A nanobody against a bacterial DUF4258 protein

Our target is a bacterial protein containing a DUF4258 domain. The site is a stretch of beta strands and their adjoining loops, where hydrophobic side chains lie among polar and charged ones.

Here is the target: MKKEIIYTTHLQLRIKLRDIPYKLPQKICEEAEERYFDSKTNYSVAVDNIYYKGKIREMVVVYQETIDKIEIVTIHPLKIDEKLSKIKNRRWIKK

And here is the starting nanobody: EVQLLESGGGEVQPGGSLRLSCAASGFTAPIISDSWYRQAPGKQREWVSTIQYGGRTFYAESVKGRFTISRDNAKNTLYLQMSSLRAEDTAVYYCATSTLVYLSPGTYEPKIYWGQGTLVTVKP

Structure prediction before any mutation:
Amino acid sequence: MKKEIIYTTHLQLRIKLRDIPYKLPQKICEEAEERYFDSKTNYSVAVDNIYYKGKIREMVVVYQETIDKIEIVTIHPLKIDEKLSKIKNRRWIKK
Amino acid sequence: EVQLLESGGGEVQPGGSLRLSCAASGFTAPIISDSWYRQAPGKQREWVSTIQYGGRTFYAESVKGRFTISRDNAKNTLYLQMSSLRAEDTAVYYCATSTLVYLSPGTYEPKIYWGQGTLVTVKP
């Protein structure tokens, strides 16, 4: 059963400001295999390598989930040191 | 009105076990997750464990393998089974529930509700 996808106001602004394809956050949230739980914020995190604007980018989608809804909060490119730091300090916990 | 009521705290010897409960009532918004936090004297509140609506569980490294979070949806009650307790587990334990609250068409936000806490003391 597909859940209703909700984009927060913050996400909608980020999409416009950064010229991100409107459906990309949803695609990553639905299809990514690499997933984490963020113990500081209690958000879920999906990470995927996406061809975007002529190159492969590692992109982060931050979301929350209920029985019938997925709310996508933000999307941003992942810095290499950021991922390693968050895993090392146990902030991101692999699903 | 939303209420979260913890119980099950008390004194226990090192290596002992306790089961904490958190009875929830009054929620009208769908649940994202339930969590346990703890605060030892003189320290900041720290995350202990979370169970997401779909049943996936996560634990702080310091309690992994010793604590088990679970939820009885029929009773609307969150549990924390604690075993192999250590002196450093002494703290006030809090339950918290995160919900996704409707604001307007197409707009939702998370809201977190907290219990009052229950004291766990691990004696020498």

Every structure and outcome here is computed, with binding predicted from a model's score for the interface and never measured. Numbering runs sequentially along each chain, with no antibody scheme. Each mutant is made from, and compared with, the best nanobody so far, which we call the baseline.

We begin with Thr50Val in CDR2 and Tyr108Val in CDR3. The threonine rests on target Phe37, and the tyrosine on target Ile6 and Lys69. Predicted affinity is far lower, and the model cannot place the nanobody reliably. Losing a hydroxyl or losing a large ring could be responsible.

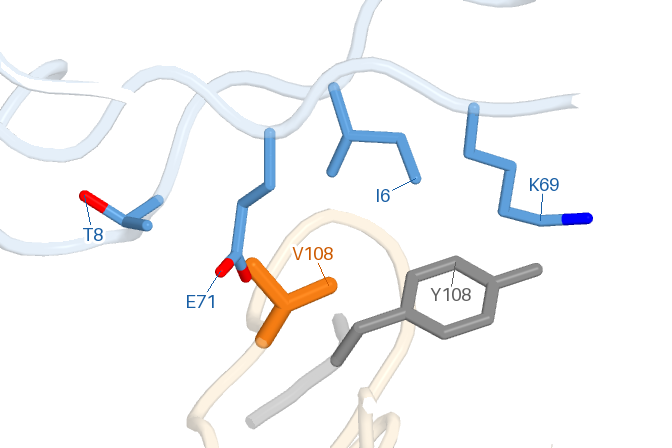
Tyr108Val laid onto the baseline pose near target Ile6 and Lys69, with the old side chain gray, the new one orange and target residues blue. These views use one predicted model apiece and draw its polar contacts as dashes; only those that persist from model to model count as bonds in the text.

Next comes Tyr108Arg alone, replacing the same ring against target Ile6 and Lys69. This is expected to reduce affinity sharply, and no dependable pose emerges. Arginine probably covers the isoleucine poorly while bringing a positive charge close to the lysine.

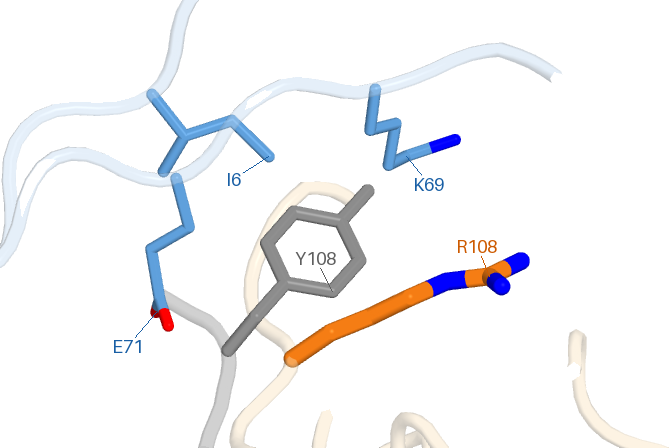
Tyr108Arg laid onto the baseline pose, with target Ile6, Lys69 and Glu71.

In CDR1, Ser35Ile replaces a serine that only grazes target Asn42. The mutant is superior by the score and becomes the baseline. Ile35 packs against that asparagine, and binder Thr50 gains a hydrogen bond to it, although binder Pro110 loses its contact with target Gln64. The larger side chain plausibly fills a gap and steadies the asparagine.

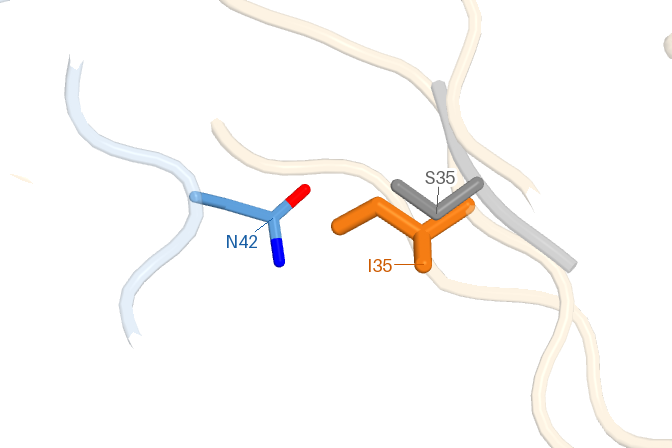
Ser35Ile beside target Asn42.

Now take Ser33Glu with Thr50Asp. Ser33 in CDR1 brushes target Asn42, while Thr50 bonds to it and lies against target Phe37. Predicted affinity falls steeply, leaving the pose uncertain. Burying carboxylates near an aromatic ring may cost too much, because charged groups give up their water reluctantly.

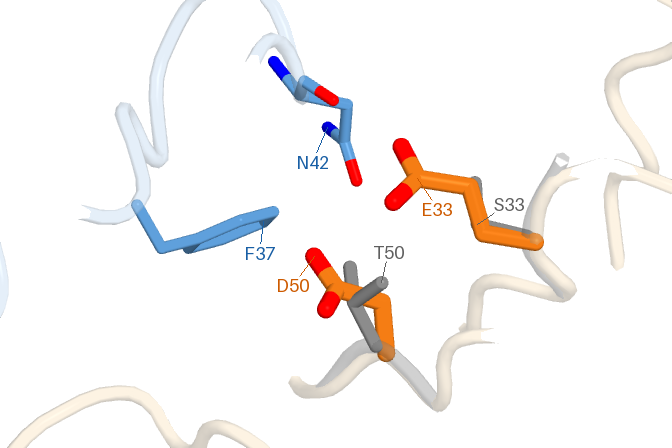
Thr50Asp and Ser33Glu laid onto the baseline pose, with target Phe37 and Asn42.

Asp34Ser in CDR1 and Tyr102Arg in CDR3 replace two residues with no consistent target contact. Together they are expected to enhance affinity, and both are carried forward. Neither new residue holds a contact either, though binder Pro110 returns to target Gln64. The contacts do not really explain the gain, which may come indirectly through loop shape.

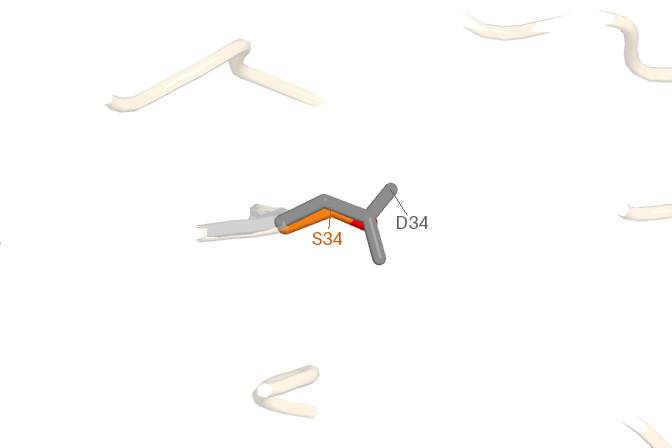
Asp34Ser, with no target residue close enough to draw.

Pro30Gln changes a CDR1 proline lying on target Thr66, and it comes with Tyr108Arg, at the contact with target Ile6 and Lys69. The pair is far inferior by the score and has no trustworthy pose. Tyr108Arg did similar damage alone, so it may well account for this result.

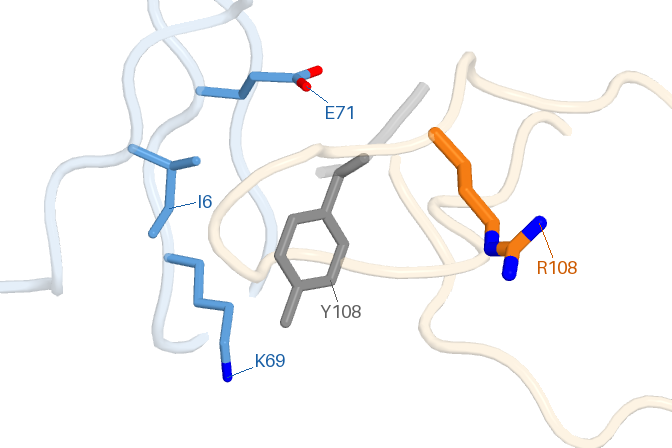
Tyr108Arg near target Ile6, Lys69 and Glu71.

The next mutant combines Gln52Glu and Tyr108Ile. Gln52 in CDR2 hydrogen-bonds to target Ser44, and Tyr108 covers target Ile6 and Lys69. Predicted affinity is much lower, with no settled placement. Glutamate lacks the amide's hydrogen-bond donor and isoleucine lacks the ring's reach, so either could matter.

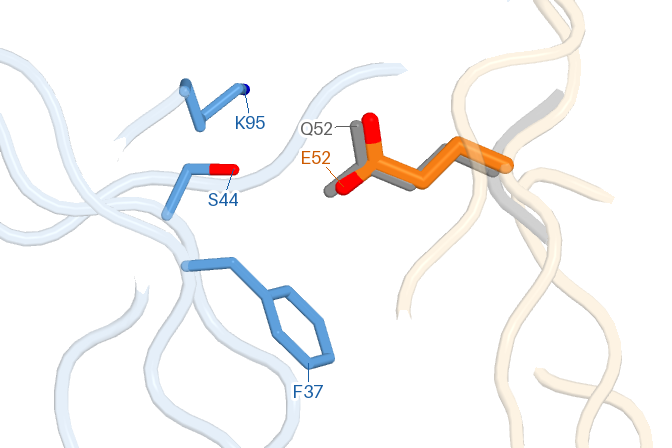
Gln52Glu laid onto the baseline pose, with target Phe37, Ser44 and Lys95.

Within CDR2, consider Thr50Trp with Tyr53His. Thr50 contacts target Phe37 and Asn42, while Tyr53 in this baseline hydrogen-bonds to target Lys3 and lies along Glu65, Thr66 and Ile67. A large reduction in affinity is expected. The nanobody docks differently, with Trp50 against target Ile6, Thr66, Lys69 and Glu71, and His53 without a lasting partner. Tryptophan is probably too big for the threonine's place.

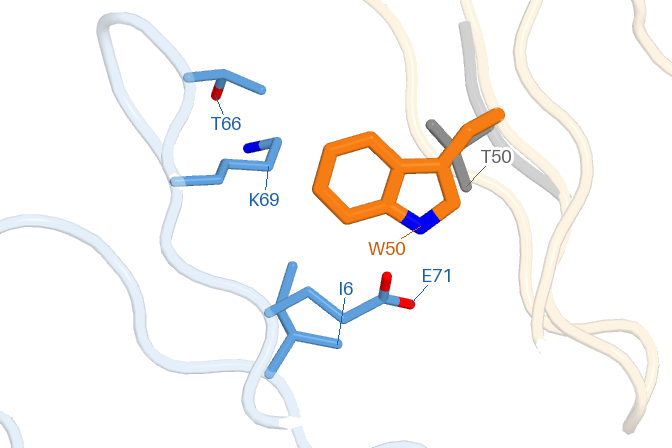
Thr50Trp with target Ile6, Thr66, Lys69 and Glu71, the old binder laid onto the new pose.

Back in CDR1, Ile32Gln and Ile35Tyr replace isoleucines that meet target Gln64 and Asn42, respectively. By the score this mutant is greatly inferior, and its position on the target is unresolved. Glutamine may give up useful nonpolar packing, or tyrosine may overfill the space beside the asparagine.

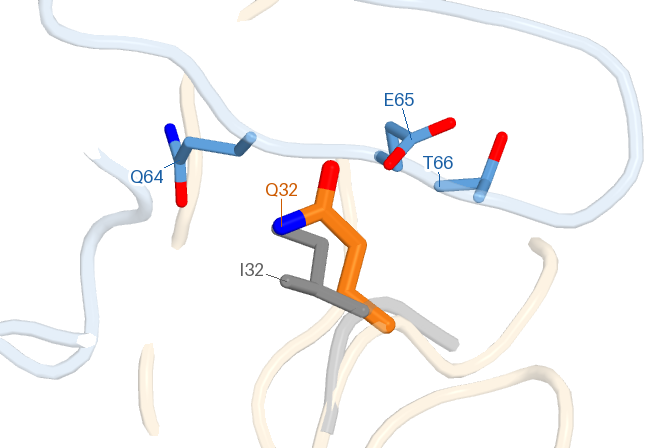
Ile32Gln laid onto the baseline pose, with target Gln64, Glu65 and Thr66.

Gln52Tyr with Tyr108Asn alters both the hydrogen-bond partner of target Ser44 and the ring over target Ile6 and Lys69. Predicted affinity comes out far lower, and the model finds no convincing arrangement. We might suspect crowding at the first position and too little surface at the second.

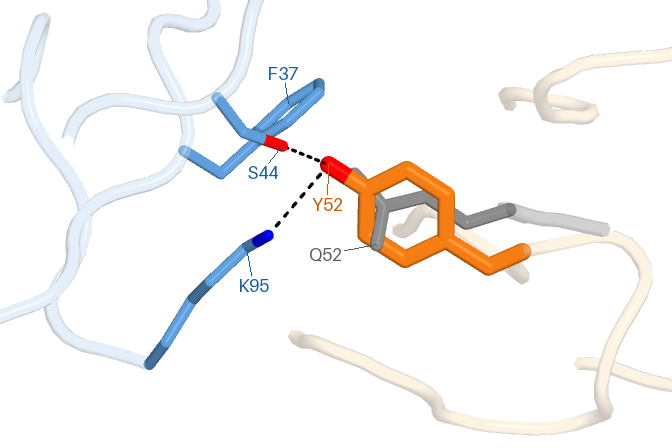
Gln52Tyr near target Phe37, Ser44 and Lys95.

Tyr53Lys and Tyr108Met exchange two rings for flexible chains. The first ring touches target Lys3 and Glu65 through Ile67, the second target Ile6 and Lys69. The combination is expected to reduce affinity greatly, and no reliable pose remains. Every mutant lacking Tyr108 has fared badly, which suggests a need for its broad, flat face, although only arginine was tested alone.

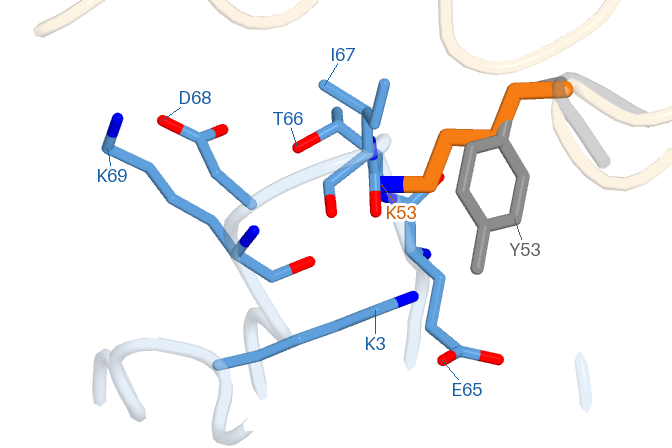
Tyr53Lys laid onto the baseline pose, with target Lys3 and Glu65 through Lys69.

Ile35Arg and Thr50Gln replace two partners of target Asn42, with Thr50 also touching target Phe37. The result is far inferior by the score. In a different pose, Arg35 hydrogen-bonds to target Gln64 and forms a salt bridge with target Glu71, to which Gln50 also bonds. These longer polar chains probably fit the original site poorly, and attractive new bonds need not repay the loss of that fit.

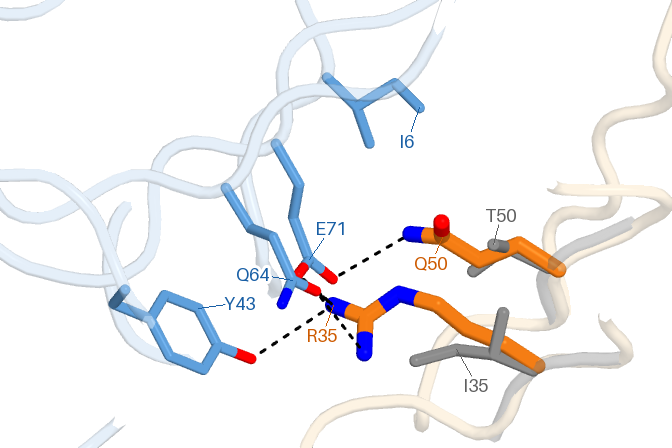
Ile35Arg and Thr50Gln with target Ile6, Tyr43, Gln64 and Glu71, the old binder laid onto the new pose.

Now Pro30Gln appears with Ile31Thr. The proline sits on target Thr66, and the isoleucine skims target Glu65 and Thr66. Predicted affinity is essentially unchanged, so the baseline stays. Gln30 makes only glancing contact with target Thr66, Asp68 and Lys69, and Thr31 keeps its predecessor's light touch. This edge of CDR1 seems tolerant, which supports blaming Tyr108Arg in the earlier pairing.

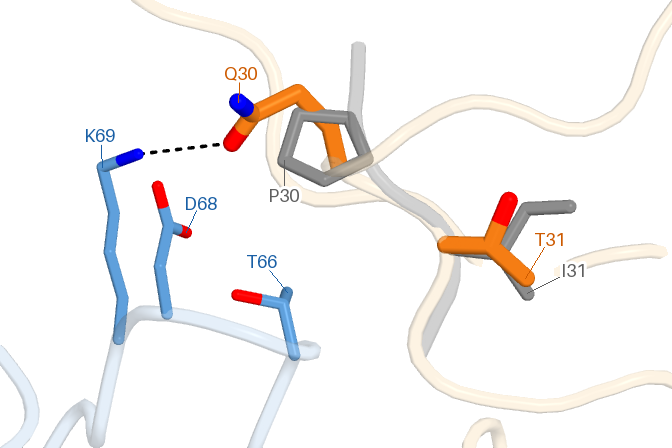
Pro30Gln and Ile31Thr near target Thr66, Asp68 and Lys69.

Next we have Arg56Asp in CDR2 and Pro110Lys in CDR3. The arginine lies against target Lys95 and hydrogen-bonds to its backbone, while the proline touches target Gln64. Predicted affinity is higher, and both replacements join the baseline. Asp56 makes a salt bridge with target Lys95, and Lys110 bonds to the backbone of target Thr41 while lying along target Tyr43. Turning like charges into opposite ones may help, as may the lysine's reach, but this mutant cannot separate them.

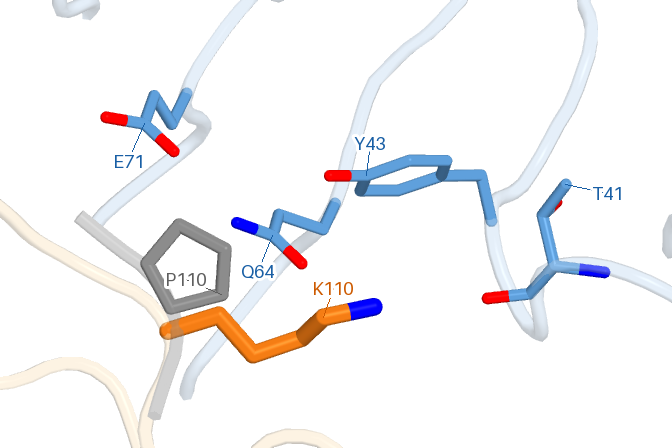
Pro110Lys among target Thr41, Tyr43, Gln64 and Glu71.

Ile31Pro with Lys110Pro changes the light contact with target Glu65 and Thr66, along with the lysine that reaches target Thr41 and Tyr43. This mutant is inferior by the score. Pro31 grazes the same residues, whereas Pro110 trades the lysine's contacts for target Gln64. That points to a contribution from Lys110, though proline at 31 could also strain CDR1.

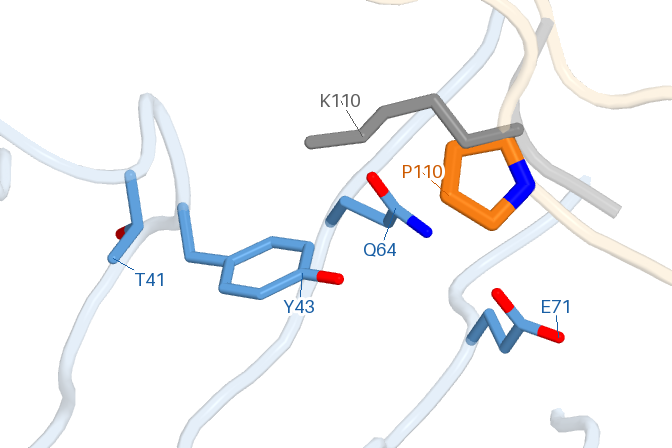
Lys110Pro among target Thr41, Tyr43, Gln64 and Glu71.

Then we have Ile35Ser and Phe58Glu. Ile35 presses on target Asn42, and Phe58 in CDR2 nestles among target Phe37, Ile93 and Lys95. The pair is expected to reduce affinity severely, and the docking becomes uncertain. Serine undoes an earlier gain, and glutamate likely adds to the loss by putting a charge on a largely nonpolar patch.

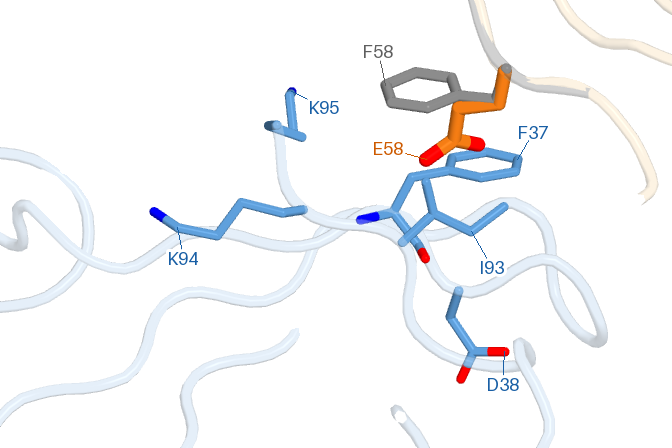
Phe58Glu laid onto the baseline pose, with target Phe37, Ile93 and Lys95.

Tyr53Asn, on its own, replaces a ring that now rests on target Thr66 and Ile67. By the score the mutant is about level with the baseline, which we keep. Asn53 retains both contacts and adds a hydrogen bond to the backbone of target Thr66, perhaps making up for its smaller surface.

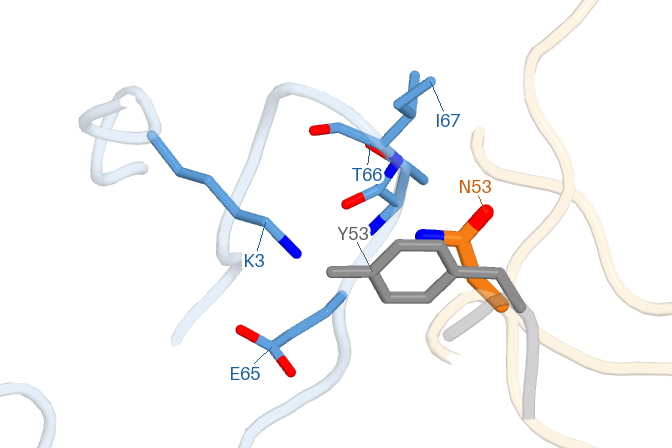
Tyr53Asn near target Lys3, Glu65, Thr66 and Ile67.

The best design overall therefore carries Asp34Ser, Ser35Ile, Arg56Asp, Tyr102Arg and Pro110Lys. Its predicted affinity is far higher than that of the start, and its interface is modelled with confidence.

Its sequence is: EVQLLESGGGEVQPGGSLRLSCAASGFTAPIISSIWYRQAPGKQREWVSTIQYGGDTFYAESVKGRFTISRDNAKNTLYLQMSSLRAEDTAVYYCATSTLVRLSPGTYEKKIYWGQGTLVTVKP

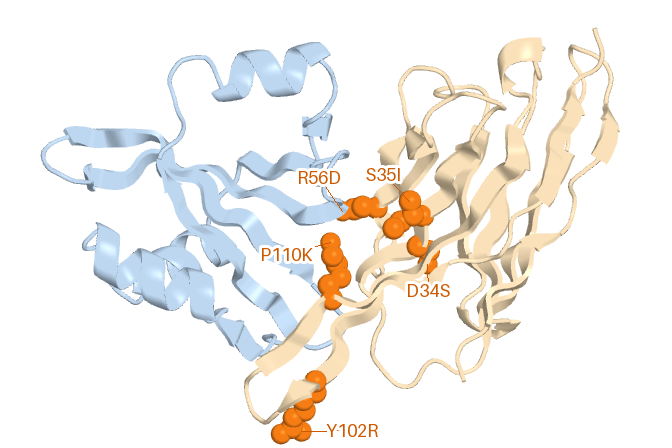
The final complex, with the target pale blue, the binder pale orange and side chains that differ from the start as orange spheres.

So what does this target want? The predictions favor aromatic cover for two patches. Binder Trp47 and Phe58 lie over target Phe37 and Ile93, while binder Tyr108 covers target Ile6 and Lys69, with binder Leu100 alongside. At target Asn42 they favor a compact pair, isoleucine at binder position 35 and threonine at 50, and binder Ile32 adds packing against target Gln64.

Around that packing, the favored design supplies matched polar partners: Gln52 for target Ser44 and Lys95, Asp56 for target Lys95, Glu61 for target Arg90, and Lys110 for the backbone of target Thr41. Binder positions 30, 31 and 53 appear to allow some freedom. The predictions argue against giving up the ring at 108 and, on the less direct evidence of paired replacements, against a charge at 58 or bulky or charged side chains at 35 and 50.